Designing a minibinder for a bacterial ABM domain

The target is a bacterial protein containing an ABM domain. Its binding site combines helical surfaces with neighbouring loops and offers both nonpolar and polar groups. Every structure and outcome here is computed, and none has experimental backing.

Target sequence: MITRVFRIQVHKEYVNEFEHDYKNISVPLVKSQRGLLSVETGKTLSEGIDEYIMISRWQDIDMLKAFVGESWQKALIPSGMEKYVQQCWVEHYETEQA

Starting binder, 79 residues: SGAFRDAGLSPELIREFARLMERVLAAGDPARRRREFKAFFERNPEMRNFPSPSIREALFNDPQFVAAFLTMAEEDLAQ

Co-folded model of the target and the binder:
């Protein structure tokens, strides 16, 4: 099982637009992908920053690559959504149920 | 319910949009893709608020994003 942890800090002036697109497009888009086992999102509990996570779990690395492409190790932002991004990161883990 | 129906799009409009996405992916031409999407949005004012300008720009410029968006539309129609 492969776990992708995406983390994004969003510019304050774009938080509402980002949250709308995140909830209504990004999450359903990921949920529709073949090989996805689960997806969850979160917002930081820290004050003074607008940070979000998306944790997706995939059957294997080939299914993940089919979705994100060969540049899967980079946090790639779709054109038109770059204006939201203050900073972002992505990490990948081989994971198992505990 | 799917994201397209939640935005108020009829199943018929979702099908038309899915067919457009299939055509632009098959053509593989960035200029044609941008032109056809823009014409479709202009022709269908019910889509005035969906998808957002940011998501539209992703559709214009990223065929991998178009493919993912098409999959989402197909799943919406299957409900």
């Amino acid at each position: 099982m492969i776990t992708r942890v995406f983390r994004i800090q969003v510019h304050k002036e774009y938080v509402n637009e980002f949250e709308h697109d995140y909830k209504n497009i990004s999450v359903p888009l990921v949920k529709s992908q073949r090989g996805l086992l689960s997806v969850e999102t979160g917002k930081t509990l820290s004050e003074g920053i607008d940070e979000y996570i998306m944790i997706s779990r995939w059957q294997d690395i080939d299914m993940l690559k089919a979705f994100v492409g060969e540049s899967w190790q980079k946090a790639l932002i779709p054109s038109g959504m770059e204006k939201y991004v203050q900073q972002c990161w992505v990490e990948h883990y081989e994971t198992e149920q505990a | 319910s799917g994201a397209f129906r939640d935005a108020g799009l009829s199943p018929e409009l979702i099908r038309e949009f899915a067919r457009l996405m299939e055509r632009v992916l098959a053509a593989g031409d960035p200029a044609r893709r941008r032109r056809e999407f823009k014409a479709f949005f202009e022709r269908n004012p019910e889509m005035r608020n969906f998808p957002s300008p940011s998501i539209r720009e992703a559709l214009f410029n990223d065929p991998q994003f178009v493919a993912a968006f098409l999959t989402m539309a197909e799943e919406d129609l299957a409900q």

Initially, binder F50, I55, F65, A68, F69 and M72 cover a nonpolar patch formed by target I25, P28, L29, P78 and M81. Binder S52 and S54 make hydrogen bonds beside it. Each trial makes one or more swaps in the binder and is compared with the incumbent, the best design so far.

Do F65->M and F69->Y together strengthen, weaken or preserve predicted binding? They weaken it greatly. In the binder's fifth helix, F65 rests against target L29 and P78, and F69 against target I25. The variant has no reliable placement on the target. Losing one ring and adding a hydroxyl to the other could each disturb nonpolar packing, and this trial cannot separate them.

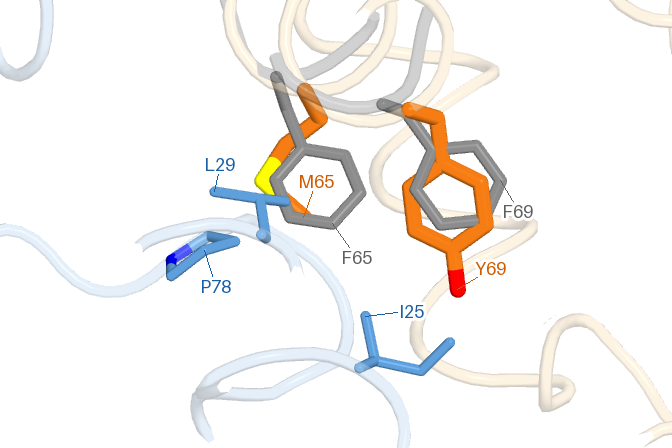
F65->M and F69->Y, overlaid on the incumbent's pose near target I25, L29 and P78, with old side chains gray, new ones orange and target residues blue. Dashes in these pictures mark polar contacts in a single prediction; a bond that most other predictions lack is treated as absent in the text.

Does F69->A leave predicted binding unchanged? No, it falls sharply, and the binding position becomes uncertain. Alanine's methyl group probably cannot fill the space the ring occupies against target I25.

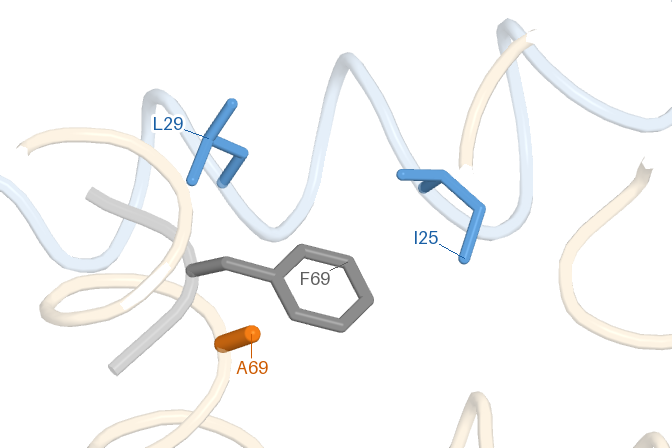
F69->A beside target I25 and L29.

What do I55->V and A68->S mean for target engagement? Probably little change, so the incumbent stays. In the binder's fourth helix, valine keeps isoleucine's contacts with target D21, I25 and M81. In the fifth, serine meets target L29 as alanine does, while binder F65 gains contact with target M81. These modest changes in size and polarity seem tolerated as a pair.

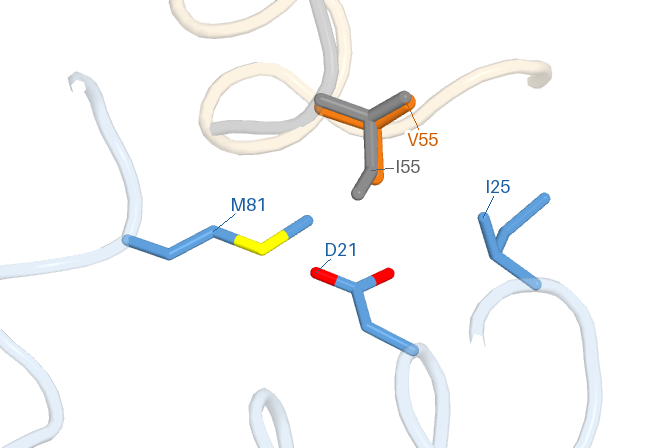
I55->V beside target D21, I25 and M81.

What is the best estimate for F65->L: stronger, weaker or equal binding? Weaker, by this estimate. Where phenylalanine lies against target L29 and P78, leucine only grazes L29. Binder F69 picks up contact with that leucine, but apparently does not compensate. Position 65 seems to need the ring's reach as well as its nonpolar character.

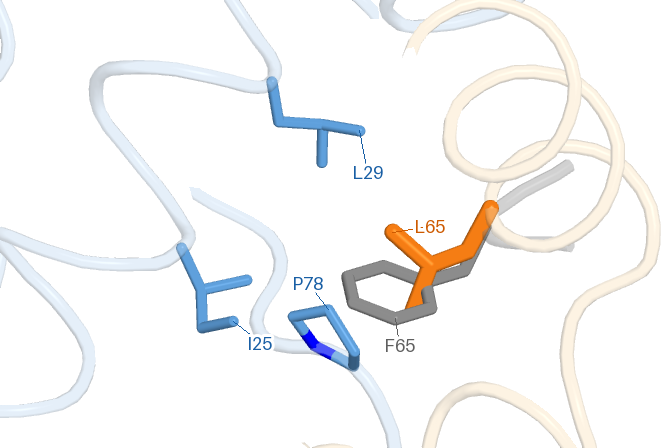
F65->L beside target I25, L29 and P78.

Is predicted binding the same after S54->E? No, it drops steeply. This serine in the binder's fourth helix hydrogen-bonds to target E17, K83, Y84 and the backbone of G80. With glutamate, no dependable bound arrangement emerges. Although target K83 is positive, the longer acid probably crowds this polar cluster and may repel target E17.

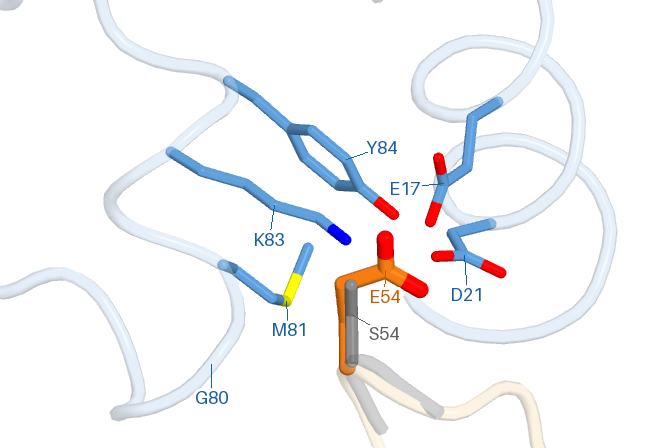
S54->E, overlaid on the incumbent's pose near target E17, D21, G80, K83 and Y84.

How is M72->E expected to affect engagement? Probably much weaker engagement. The methionine, in the binder's fifth helix, lies across target P28 and L29, and the variant finds no convincing fit. Those nonpolar residues offer a carboxylate nothing to replace the water it would shed.

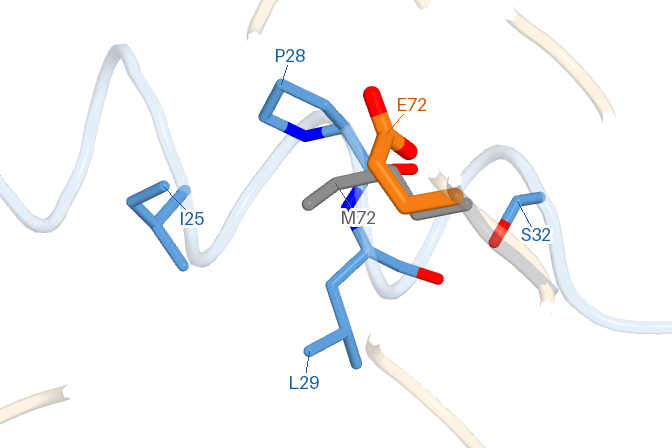
M72->E, overlaid on the incumbent's pose near target I25, P28, L29 and S32.

Would A68->H strengthen, weaken or preserve binding? It strengthens it, by this estimate, and the variant becomes the incumbent. Alanine contacts only target L29. Histidine keeps that contact, extends to target F67 and hydrogen-bonds to its backbone. A ring that can both pack and hydrogen-bond appears well suited to this edge of the patch.

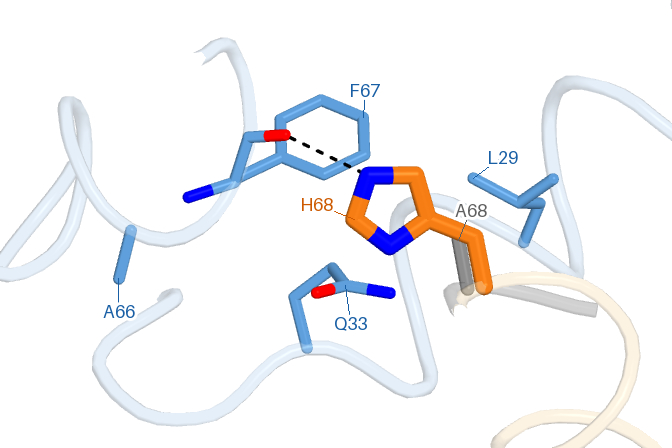
A68->H beside target L29, Q33, A66 and F67.

Do F69->L and M72->I leave modelled binding as it is? No, it declines greatly. The original side chains cover target I25, P28 and L29, whereas the variant cannot be placed with confidence. Both replacements are nonpolar, so shape may be the problem, though neither can be blamed individually.

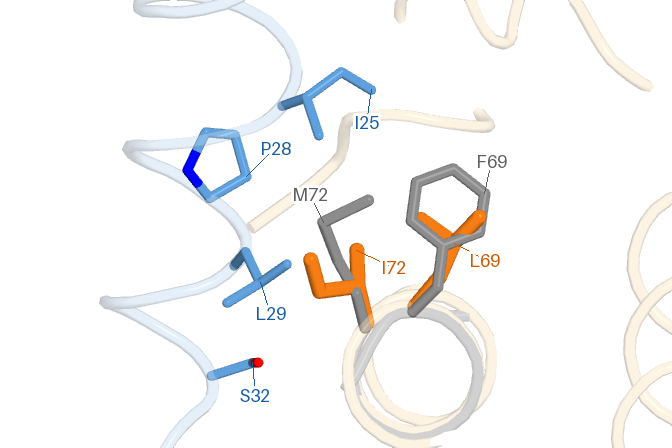
M72->I and F69->L, overlaid on the incumbent's pose near target I25, P28, L29 and S32.

What is the likely consequence of Q64->E for engagement? Probably far weaker engagement. Glutamine, in the binder's fifth helix, just brushes target F67, and glutamate holds no lasting contact. The added charge may be unwelcome, but so faint a contact does not explain so large a loss.

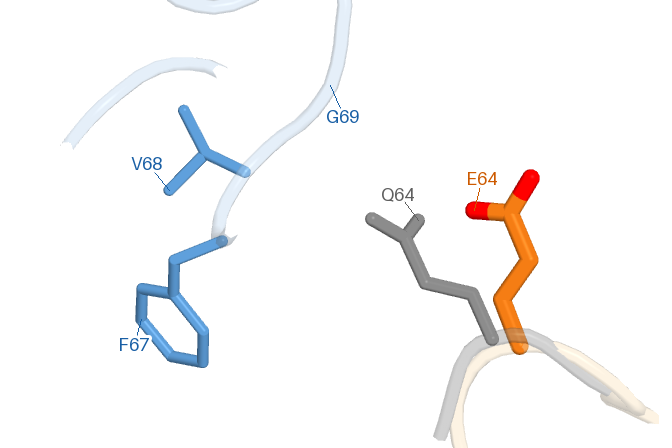
Q64->E near target F67, V68 and G69.

Is E57->L estimated to strengthen, weaken or preserve binding? It weakens it greatly, by this estimate. The glutamate in the binder's fourth helix only skims target S79 and G80. Leucine settles against that glycine, but the binder shifts on the target. The local gain may come at the expense of the wider fit.

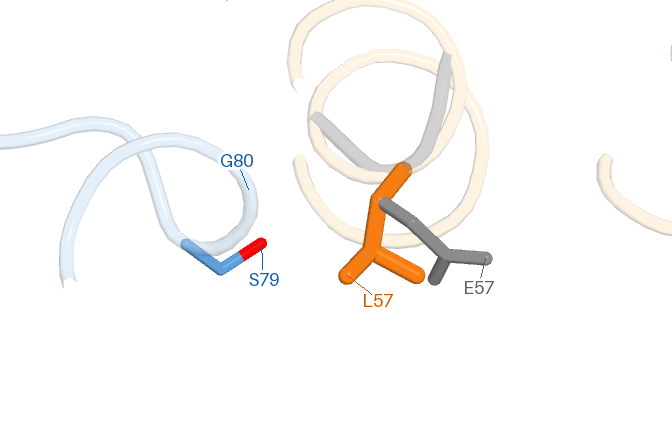
E57->L beside target S79 and G80.

Does predicted binding stay level with F50->Y and F69->M? No, it rises greatly, and both swaps join H68 in the incumbent. Tyrosine, in a binder loop, keeps phenylalanine's contact with target I25. Methionine keeps its predecessor's contact with I25 too, and adds target L29. Binder F65 now also reaches target I25, and binder T71 meets target S32. A flexible chain at 69 may let the patch pack more closely, but neither swap is tested alone, so the credit belongs to the pair.

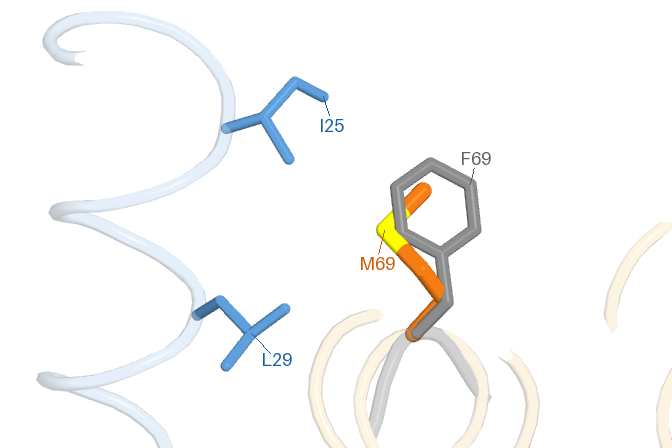
F69->M beside target I25 and L29.

What should F4->L do to engagement? Probably weaken it greatly. Neither side chain at this position in the binder's first helix stays in touch with the target, yet binder T71 loses its contact with target S32. The ring may support the binder's own fold, though the contacts leave the cause open.

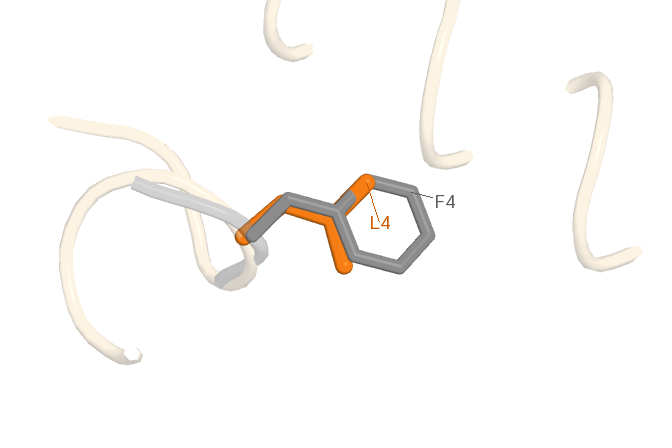
F4->L, with no target residue close enough to be drawn.

On the present incumbent, does Q64->E strengthen, weaken or preserve binding? It weakens it, by this estimate. Glutamine now hydrogen-bonds to the backbone of target F67 and V68. Glutamate keeps no stable contact, and binder T71 again parts from target S32. An amide can donate hydrogen bonds to backbone carbonyls and a carboxylate cannot, which plausibly contributes here.

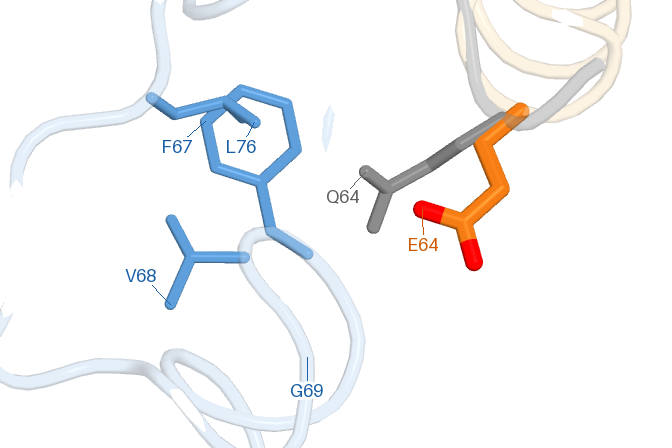
Q64->E near target F67, V68, G69 and L76.

Do E57->Y and H68->V leave predicted binding unchanged? No, it goes down sharply, and the complex has no trustworthy arrangement. Valine cannot reproduce histidine's side-chain hydrogen bond to the backbone of target F67. Tyrosine adds bulk where glutamate lightly touches target S79 and G80. Either swap, or both, could be responsible.

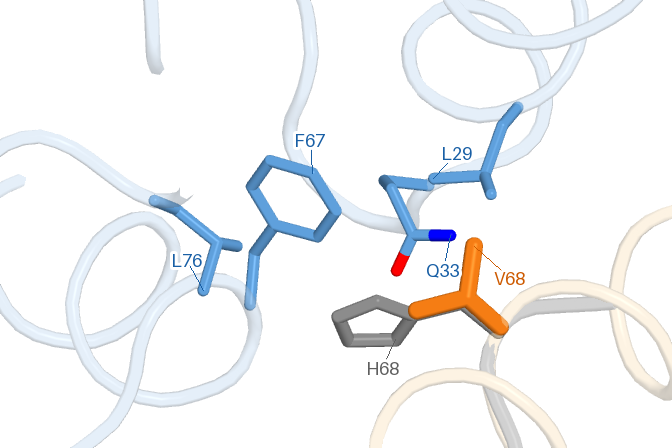
H68->V, overlaid on the incumbent's pose near target L29, Q33, F67 and L76.

What is the forecast for engagement with S52->N and I55->K? Probably much weaker engagement. S52, in a binder loop, hydrogen-bonds to target D21, while binder I55 nestles against target D21, I25 and M81. The variant has no well-defined position on the target. Lysine could in principle pair with the aspartate, but it brings charge to a largely nonpolar spot, and asparagine may fit less well than serine. Their effects are not separated.

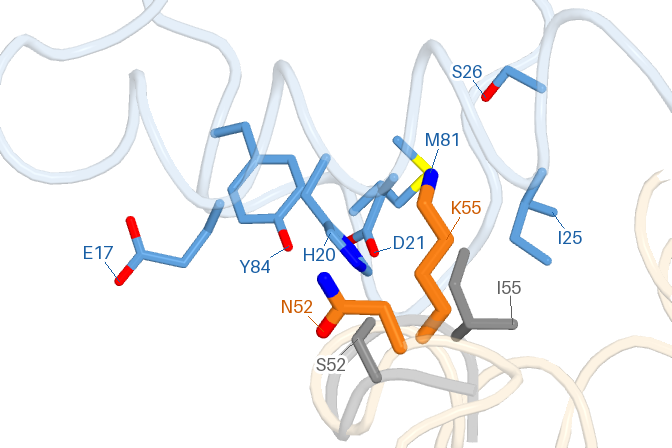
I55->K and S52->N, overlaid on the incumbent's pose near target D21, I25, M81 and Y84.

Would F60->Y with Q64->E strengthen, weaken or preserve binding? The pair weakens it, by this estimate. Position 60, in the binder's fourth helix, makes no persistent target contact with either ring. Glutamate again forfeits the backbone hydrogen bonds to target F67 and V68, and binder T71 leaves target S32, although binder S54 gains a hydrogen bond to target E17. The outcome resembles that of Q64->E alone on this incumbent, so tyrosine offers no evident rescue.

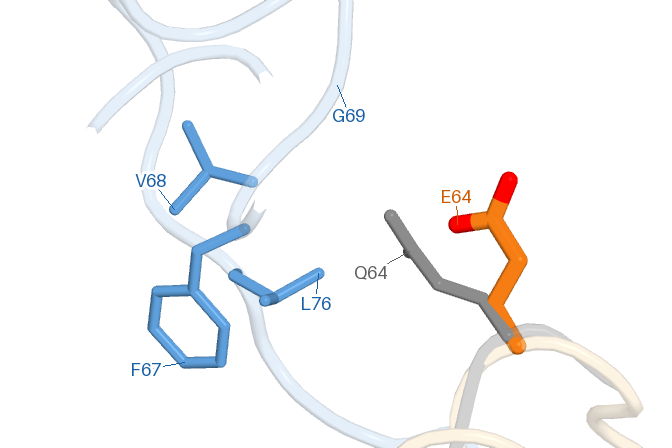
Q64->E near target F67, V68, G69 and L76.

The best design overall carries F50->Y, A68->H and F69->M. Its predicted binding is far better than the starting binder's, and its interface is modelled with confidence.

Final binder: SGAFRDAGLSPELIREFARLMERVLAAGDPARRRREFKAFFERNPEMRNYPSPSIREALFNDPQFVAHMLTMAEEDLAQ

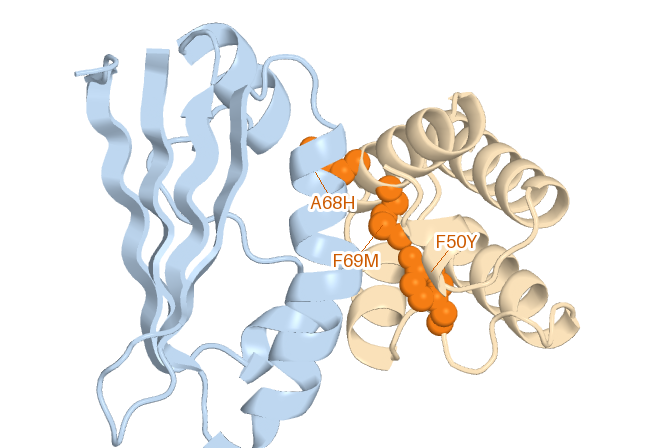
The final complex, with the target pale blue, the binder pale orange and the side chains that differ from the start as orange spheres.

Against this target, the predictions favor close nonpolar cover of target I25, P28, L29, P78 and M81. On the binder, that means phenylalanine at 65, methionine at 72, and a branched nonpolar residue at 55, where valine also appears tolerated. Position 69 needs a substantial nonpolar side chain, and methionine does best there, in company with tyrosine at 50.

Around that patch, the predictions favor uncharged hydrogen-bonding groups: binder S52 facing target D21, binder S54 facing target G80, K83 and Y84, and binder Q64 and H68 reaching the target backbone around F67. They disfavor glutamate at binder positions 54, 64 and 72, alanine at 69, and leucine at 65 or 57. They also favor keeping binder F4, even though it has no lasting contact with the target.